# A Nanobody on a Charged, Aromatic Helical Surface

The target was the Colicin D immunity protein domain-containing protein from an unclassified *Bradyrhizobium*. Immunity proteins of this kind protect colicin-producing bacteria from their own toxin. The binder was a nanobody, and both chains are numbered sequentially from their first residue.

Target sequence: MNPIDEIRGLLTKILREPSSRKETVKEFERYYGGIGTIARRSIGGDVLDILDDLVYDLAFYVPDPATRAQDPSYYGDERLVKEVDVALRLLSQAGIVVPLGQR

Starting binder sequence: QVQLQESGGGSVQAGGSLKLSCAASGRGARILVIGWFRQAPGQDREFVATIDPRLETAYADSVKGRFTISRDNAKNTGYLQMNSLKPEDTAVYYCAANNFYDFEDEEDFDYWGQGTQVTVSS

A model of the two together, with the target as the first chain:
């Protein structure tokens, strides 16, 4: 299974399925955190930068308003959708570019 | 590159309290999970506690109810409040942190501090 296709699927599910959104975010975090060095190289440096930024940001997604109020770094669904949508667009742009890459 | 610096160790009598701190520094530090481990002389390093950015925690059974892990996301700093200390808590305490970039190692944590000594006398 292509790691980018799996990642794209998880991110798309975050957008399209609000009822499971928190669980899907955690699923993406586990998947991306568990990929090995070979898979990371096949993804490519520009895409890794996008995904590393996204996974860090998603760790502060807190859907419950009472819990979210405890830390100003936390955010809810509105920002989550924006962050994931931007990431998906950047992944589509990066996916055009490179055959078997350097680095 | 992330660097971790522990502080707050020392000597205390049984029943006493100590608070350890773990400050993370370095350009572009992205600290997701902060953990504490400890190692007594002649023993393997053992898990104590972890906390993620959402403040979700896990504890070893031996410290549950006595130790509290916390963090300040804005300061990239973790804390371990240790209450009701026992002589068997005597160990070098290590702060550890996870960064997904360097997940080649089979262990869960990519970065480790140098350790701080905690000594509990009876």
């Amino acid at each position: 299974m292509n790691p980018i296709d799996e990642i794209r699927g998880l991110l798309t599910k975050i957008l399209r399925e609000p009822s499971s959104r928190k669980e899907t975010v955690k699923e993406f975090e586990r998947y991306y955190g568990g990929i090995g060095t070979i898979a990371r190289r096949s993804i490519g440096g520009d895409v890794l930068d996008i995904l590393d930024d996204l996974v860090y940001d998603l760790a502060f997604y807190v859907p419950d308003p009472a819990t979210r109020a405890q830390d100003p770094s936390y955010y809810g669904d509105e920002r989550l959708v924006k962050e994931v949508d931007v990431a998906l667009r950047l992944l589509s742009q990066a996916g055009i570019v490179v055959p078997l890459g350097q680095r | 590159q992330v660097q971790l610096q522990e502080s707050g160790g020392g000597s205390v009598q049984a029943g006493g309290s100590l608070k350890l701190s773990c400050a993370a520094s370095g350009r572009g530090a992205r600290i997701l999970v902060i953990g504490w481990f400890r190692q007594a002389p002649g023993q393997d390093r053992e898990f104590v506690a972890t906390i993620d950015p959402r403040l979700e925690t896990a504890y070893a059974d031996s410290v549950k109810g006595r130790f509290t892990i916390s963090r300040d996301n804005a300061k990239n700093t973790g804390y371990l409040q240790m209450n009701s200390l026992k002589p068997e808590d005597t160990a070098v305490y290590y702060c550890a942190a996870n960064n997904f970039y360097d997940f080649e190692d089979e262990e869960d944590f990519d970065y480790w501090g140098q350790g701080t000594q905690v000594t509990v006398s009876s």

All structures here were computed, and each design's standing was judged from its modelled complex and not from a binding experiment.

The site posed a mixed chemical problem. Its helices presented acids (Glu29, Asp52, Asp53), bases (Lys26, Arg30, Arg40) and aromatic rings (Tyr32, Tyr56, Phe60), and a neighboring loop added Asp71 and Tyr74. A binder therefore had to match charges and cover greasy patches within a small area. In the starting model, binder Arg30 and Leu32 in CDR1 met target Tyr56, and Arg30 also paired with target Asp53. In CDR2, Pro53, Arg54 and Glu56 met the Lys26/Glu29 region and the loop after it. Phe100 in CDR3 lay against target Gly33.

## 1. Arg54Tyr

The first mutant replaced the CDR2 arginine at binder position 54 with tyrosine. The edit was computed to be strongly unfavorable, so the starting design remained the best design so far. Arg54 had formed a salt bridge with target Glu29, and its side chain had hydrogen-bonded to the backbone of Leu58, Ala59 and Tyr61. The model gave no reliable placement for Tyr54. A likely reason is that tyrosine has no positive charge to offer Glu29.

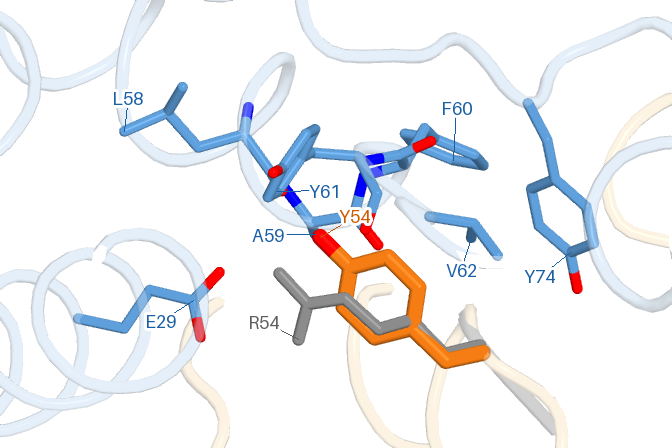
Close-up of Arg54Tyr, with the variant laid onto the earlier design's pose: old side chain gray, new one orange, and target residues, including Glu29, Leu58, Ala59 and Tyr61, blue. The close-ups each come from a single predicted structure, whose polar contacts are dashed; a bond that most other predictions lack is treated as absent in the text.

## 2. Leu32Ile

This mutant exchanged one aliphatic residue for another in CDR1. Computed binding went up, and Leu32Ile was carried forward. Leu32 had rested on target Tyr56; Ile32 kept that contact and added target Val55. Elsewhere, binder Phe100 now also packed against target Arg40. The two side chains are equally large, so the branched shape of isoleucine may simply have fitted this greasy patch better.

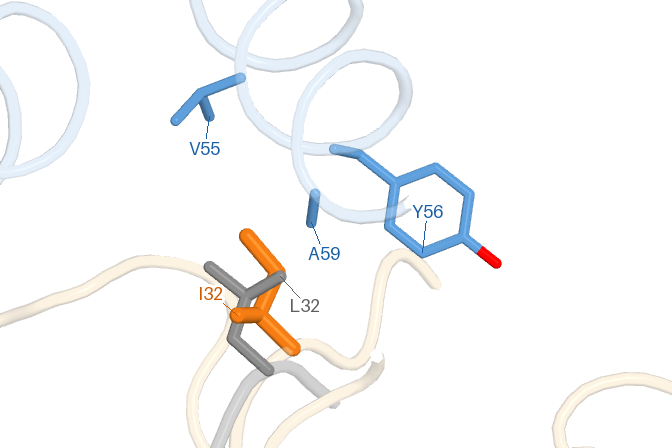
Close-up of Leu32Ile with target Val55, Tyr56 and Ala59.

## 3. Pro53Leu

Here the CDR2 proline became leucine. Computed binding went down sharply, and the edit was dropped. Pro53 had packed against target Ala59 and Phe60, while its backbone hydrogen-bonded to target Tyr74. Leu53 could not be placed with confidence. Both residues are hydrophobic, so greasiness alone was evidently not enough; the rigidity of proline may have helped to hold the loop in shape.

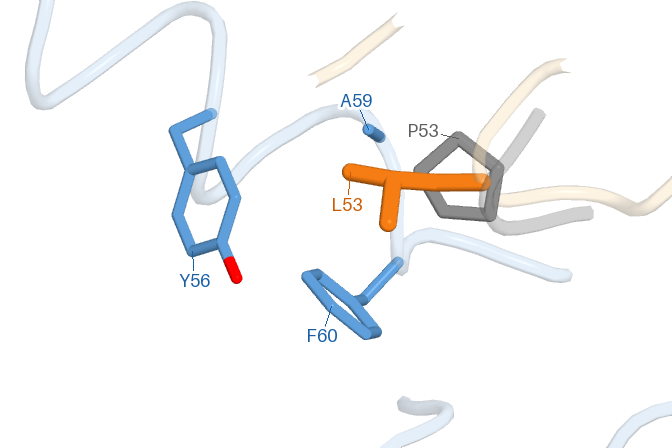
Close-up of Pro53Leu with target Tyr56, Ala59 and Phe60.

## 4. Arg30Tyr with Phe103Tyr

Two edits came together, one in CDR1 and one in CDR3. The pair was computed to be strongly unfavorable, and the best design so far stood. Arg30 had formed salt bridges with target Asp52 and Asp53 and packed against Tyr56, whereas Phe103 had made only marginal contact with target Gly33. Neither new tyrosine had a trustworthy position. The lost positive charge beside two acids may have contributed, but this mutant could not separate the two edits.

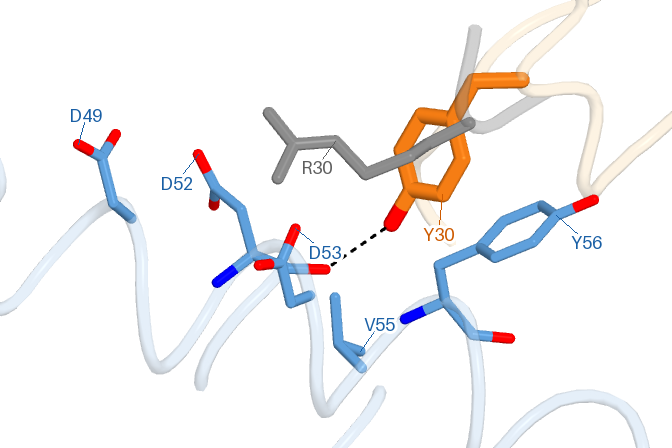
Close-up of Arg30Tyr with target residues including Asp52, Asp53, Val55 and Tyr56.

## 5. Glu104Asp

This CDR3 edit shortened an acidic side chain and kept its charge. Computed binding was essentially unchanged, so the edit was not adopted. Neither Glu104 nor Asp104 held a lasting contact with the target, which probably explains why the substitution mattered so little.

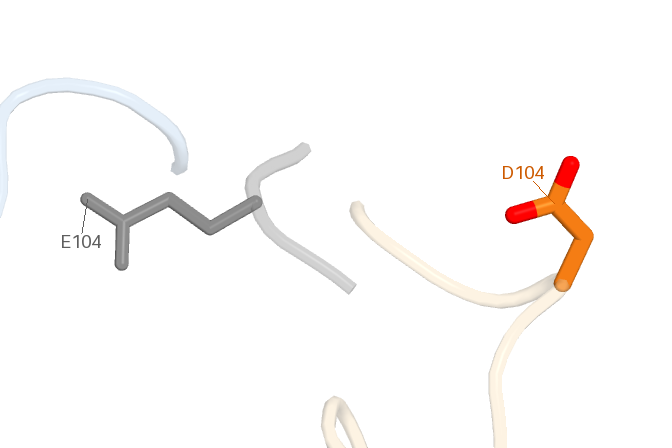
Close-up of Glu104Asp, with the old binder laid onto the new pose; no target residue is close enough to be drawn.

## 6. Arg54Asp with Phe103Ser

This mutant put an acid at position 54 and a small polar residue at position 103. Computed binding fell steeply, and neither edit was kept. Arg54 had again paired with target Glu29 and hydrogen-bonded to the target backbone, while Phe103 had contributed little. Both replacements lacked a confident placement. Asp54 would bring negative charge toward Glu29, a plausible source of repulsion, although the share due to Phe103Ser remained unknown.

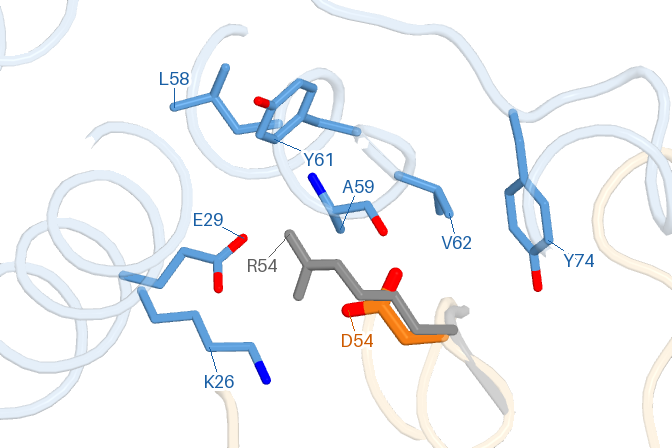
Close-up of Arg54Asp, with the variant laid onto the earlier design's pose; target residues drawn include Lys26, Glu29, Ala59 and Tyr61.

## 7. Leu55Lys

In CDR2, a greasy leucine gave way to a positively charged lysine. The edit was computed to be favorable, and it joined Leu32Ile in the best design so far. Leu55 had only grazed target Tyr74, but Lys55 formed a salt bridge with target Asp71. The likely gain was a matched pair of opposite charges where there had been almost no contact.

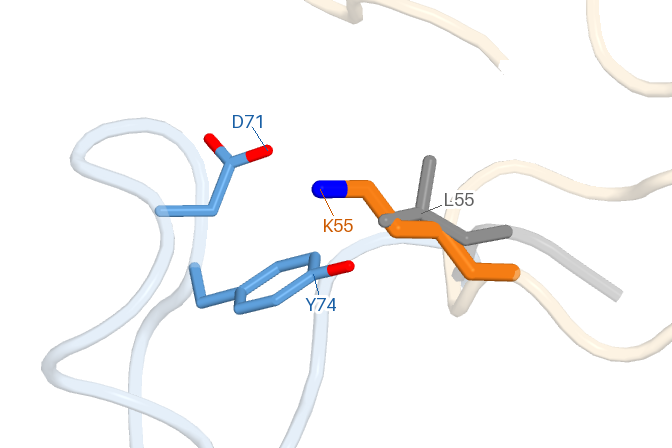
Close-up of Leu55Lys with target Asp71 and Tyr74.

## 8. Glu56Tyr

The next residue along CDR2 changed from an acid to an aromatic. Computed binding went down sharply, leaving the best design so far in place. Glu56 had formed a salt bridge with target Lys26, and Tyr56 of the binder found no stable contact to replace it. The loss of negative charge opposite a lysine is a reasonable explanation.

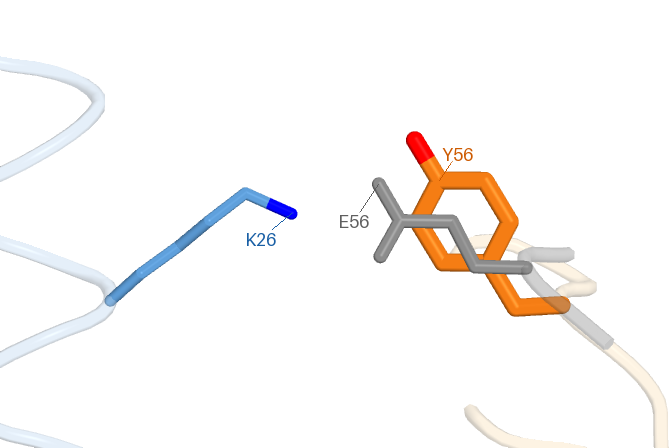
Close-up of Glu56Tyr with target Lys26.

## 9. Arg30Phe

This time position 30 was edited alone, from arginine to phenylalanine. The result was computed to be strongly unfavorable, and Arg30 stayed. Phe30 still packed against target Tyr56, but the salt bridge with target Asp53 was gone, and binder Ile32 no longer touched Val55. A hydrophobic ring was probably a poor match for the acidic surroundings, even with an aromatic neighbor to lean on.

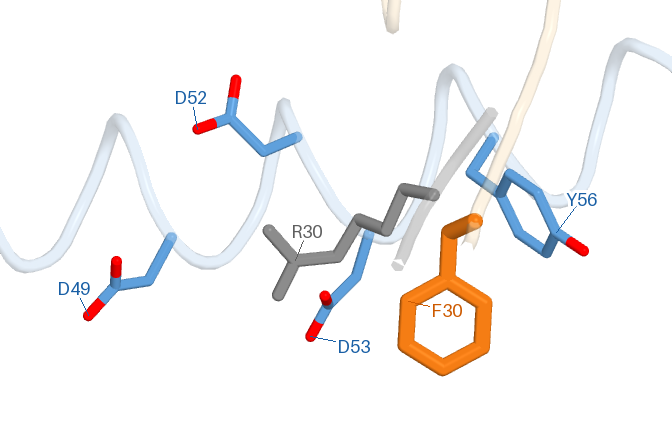
Close-up of Arg30Phe with target Asp49, Asp52, Asp53 and Tyr56.

## 10. Arg30Asn with Phe100Tyr

Two edits again came together: asparagine at position 30 in CDR1 and tyrosine at position 100 in CDR3. Computed binding went up, and both were carried forward. Asn30 kept the packing against target Tyr56 but gave up the salt bridge with Asp53. Tyr100 kept Phe100's contacts with target Tyr32 and Arg40, and added packing and a hydrogen bond to Asp52. The polar hydroxyl of tyrosine may have helped beside that acid, but the gain belonged to the pair and could not be divided.

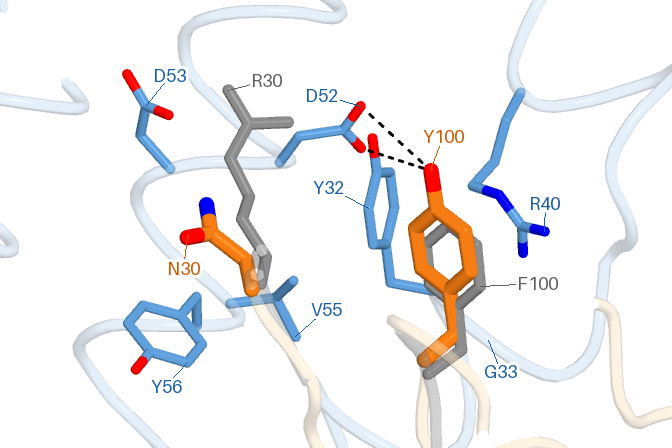
Close-up of Phe100Tyr and Arg30Asn with target residues including Tyr32, Arg40, Asp52, Asp53 and Tyr56.

## 11. Arg54Tyr, in the updated design

The edit from the first mutant was repeated in the new background. It was once more computed to be strongly unfavorable, and Arg54 was retained. The arginine now packed against target Val62 as well as Ala59, in addition to its Glu29 salt bridge and backbone hydrogen bonds. Tyr54 again had no dependable placement. The same inference held: an uncharged ring could not replace arginine's pairing with Glu29.

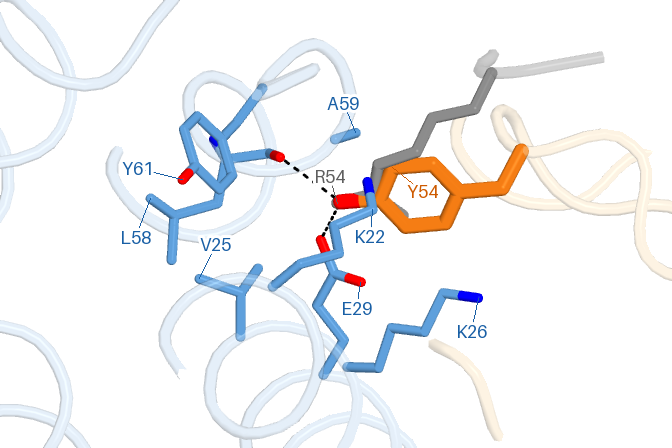
Close-up of Arg54Tyr in the updated design, with target residues including Lys26, Glu29, Leu58, Ala59 and Tyr61.

## 12. Tyr100Ala

This mutant cut the CDR3 tyrosine back to a single methyl group. Computed binding went down, plainly though not as drastically as at position 54, and Tyr100 stayed. Its contacts with target Tyr32, Arg40 and Asp52 disappeared, leaving Ala100 with a slight touch on Gly33. Binder Arg54 also lost its hydrogen bond to the Ala59 backbone, and Asp102 lost its contact with Gly33. Alanine was probably too small to fill the space.

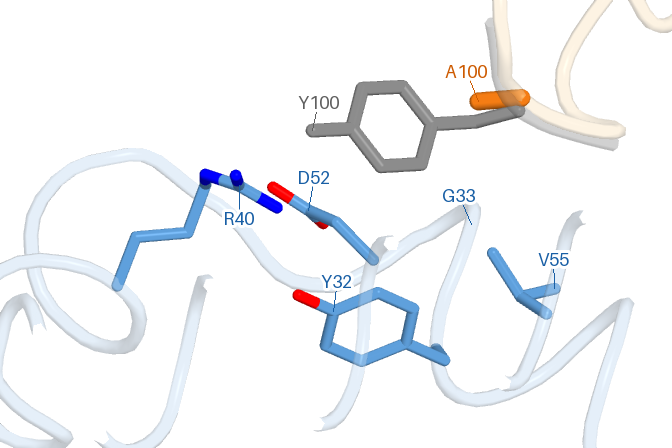
Close-up of Tyr100Ala with target Tyr32, Gly33, Arg40, Asp52 and Val55.

## 13. Asp102Leu

Here a charged CDR3 residue became a greasy one. Computed binding barely moved, and the best design so far was left as it was. Asp102 had packed against target Gly33, while Leu102 held no lasting contact. That lone contact with a residue lacking a side chain was probably worth little.

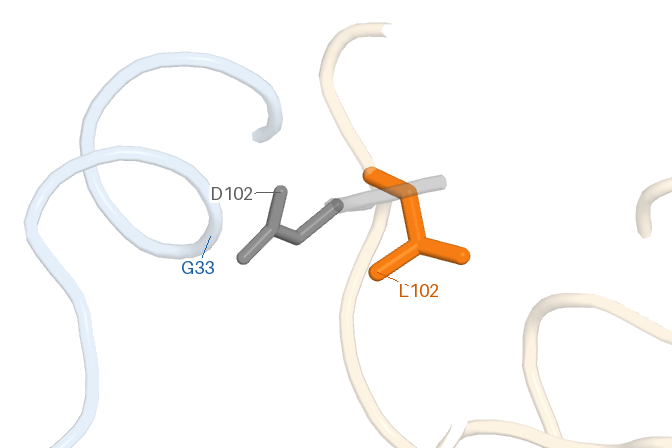
Close-up of Asp102Leu with target Gly33.

## 14. Ile31Val with Arg54Ile

One edit trimmed a CDR1 aliphatic residue, and the other replaced the CDR2 arginine with isoleucine. Together they were computed to be strongly unfavorable, and both were set aside. Ile31 had made only slight contact with target Tyr56, whereas Arg54 had carried its full set of polar contacts. Neither new residue was placed confidently. Losing the charge opposite Glu29 was the likelier cause, though the edits were not tested apart.

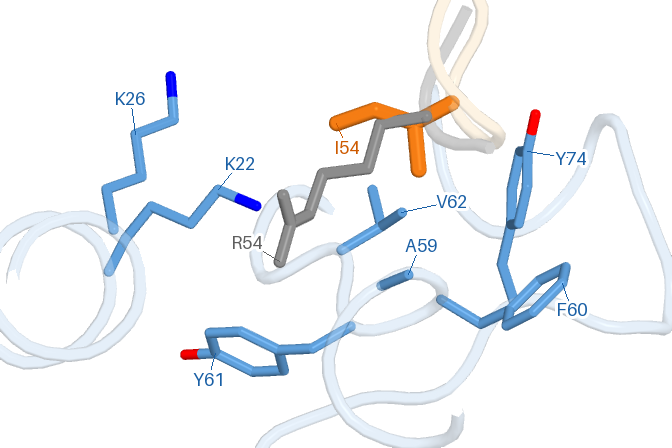
Close-up of Arg54Ile with target residues including Lys26, Ala59, Phe60, Tyr61 and Val62.

## 15. Ile32Leu with Tyr100Asn

This mutant returned position 32 to leucine and placed asparagine at position 100. Computed binding dropped sharply, and neither edit was kept. Leu32 held on to target Tyr56 but lost Val55. Asn100 lost the contacts with Tyr32, Arg40 and Asp52, keeping only a faint one with Gly33. Contacts made by binder Arg54, Tyr101 and Asp102 also thinned. Asparagine lacks an aromatic ring, which may have mattered, but the blame could not be split.

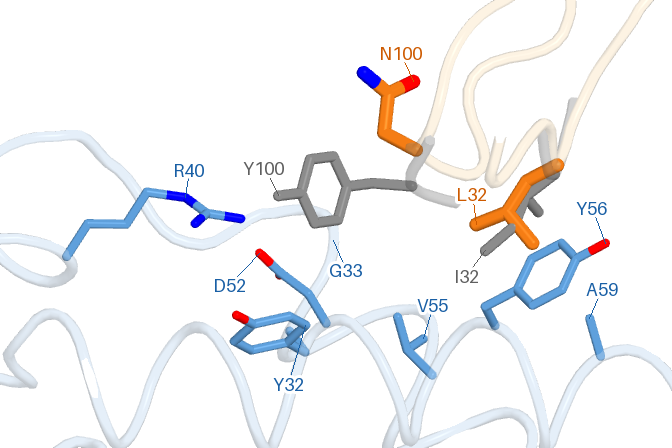
Close-up of Tyr100Asn and Ile32Leu with target residues including Tyr32, Arg40, Asp52, Val55 and Tyr56.

## 16. Asn30Ile

The last mutant replaced the CDR1 asparagine with isoleucine. It was computed to be strongly unfavorable, and Asn30 remained. Ile30 kept target Tyr56 and even added packing against Asp52. Elsewhere, however, Arg54 lost its hydrogen bond to the Ala59 backbone, Tyr100 its packing against Asp52, and Tyr101 its contact with Ala59. A greasy side chain beside acids was again the probable problem.

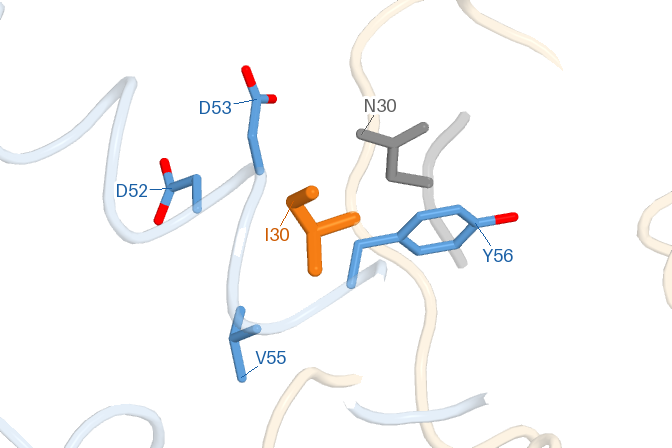
Close-up of Asn30Ile with target Asp52, Asp53, Val55 and Tyr56.

## The final design

The overall best was the tenth mutant, which carried Arg30Asn, Leu32Ile, Leu55Lys and Phe100Tyr. It was predicted to bind far better than the starting design, with a confident modelled interface.

Final binder sequence: QVQLQESGGGSVQAGGSLKLSCAASGRGANIIVIGWFRQAPGQDREFVATIDPRKETAYADSVKGRFTISRDNAKNTGYLQMNSLKPEDTAVYYCAANNYYDFEDEEDFDYWGQGTQVTVSS

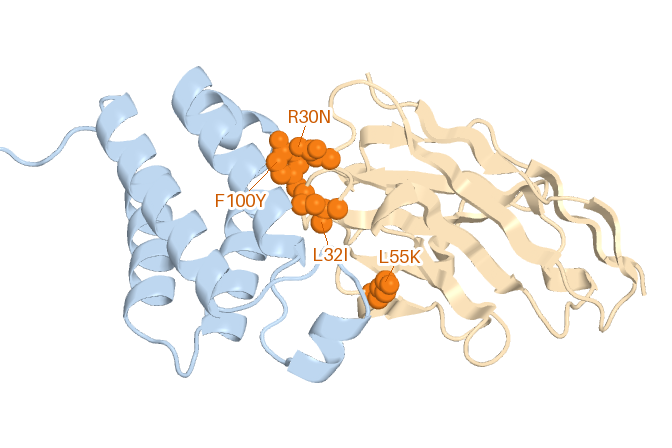
The whole final complex, with the target pale blue, the binder pale orange, and the side chains that differ from the start shown as orange spheres.

## What this target wants from a binder

The predictions put the heaviest demands on CDR2. They favored arginine at position 54, facing Glu29 and the nearby backbone: tyrosine failed there twice on its own, and aspartate and isoleucine failed in company with other edits. They also favored glutamate at 56 for Lys26, lysine at 55 for Asp71, and proline at 53 against Ala59 and Phe60. Swapping in an aromatic at 54 or 56, or leucine at 53, is best avoided.

In CDR1, the predictions favored a polar residue at 30, beside Asp52, Asp53 and Tyr56. Phenylalanine and isoleucine each failed there alone. Asparagine succeeded only alongside Phe100Tyr, so its own advantage over arginine is unproven. At 32, isoleucine was preferred to leucine against Val55 and Tyr56.

In CDR3, position 100 called for a large aromatic side chain reaching Tyr32, Arg40 and Asp52. Alanine was worse, while tyrosine's edge over phenylalanine was never isolated. Positions 102 and 104 tolerated the single changes tried, and so offered little leverage. Positions 31 and 103 were edited only in pairs, so their own roles remain open.

The general lesson is to match each charge on this surface with its opposite, save greasy side chains for the patches around Val55, Tyr56, Ala59 and Phe60, and remember that keeping one contact does not guarantee keeping the rest.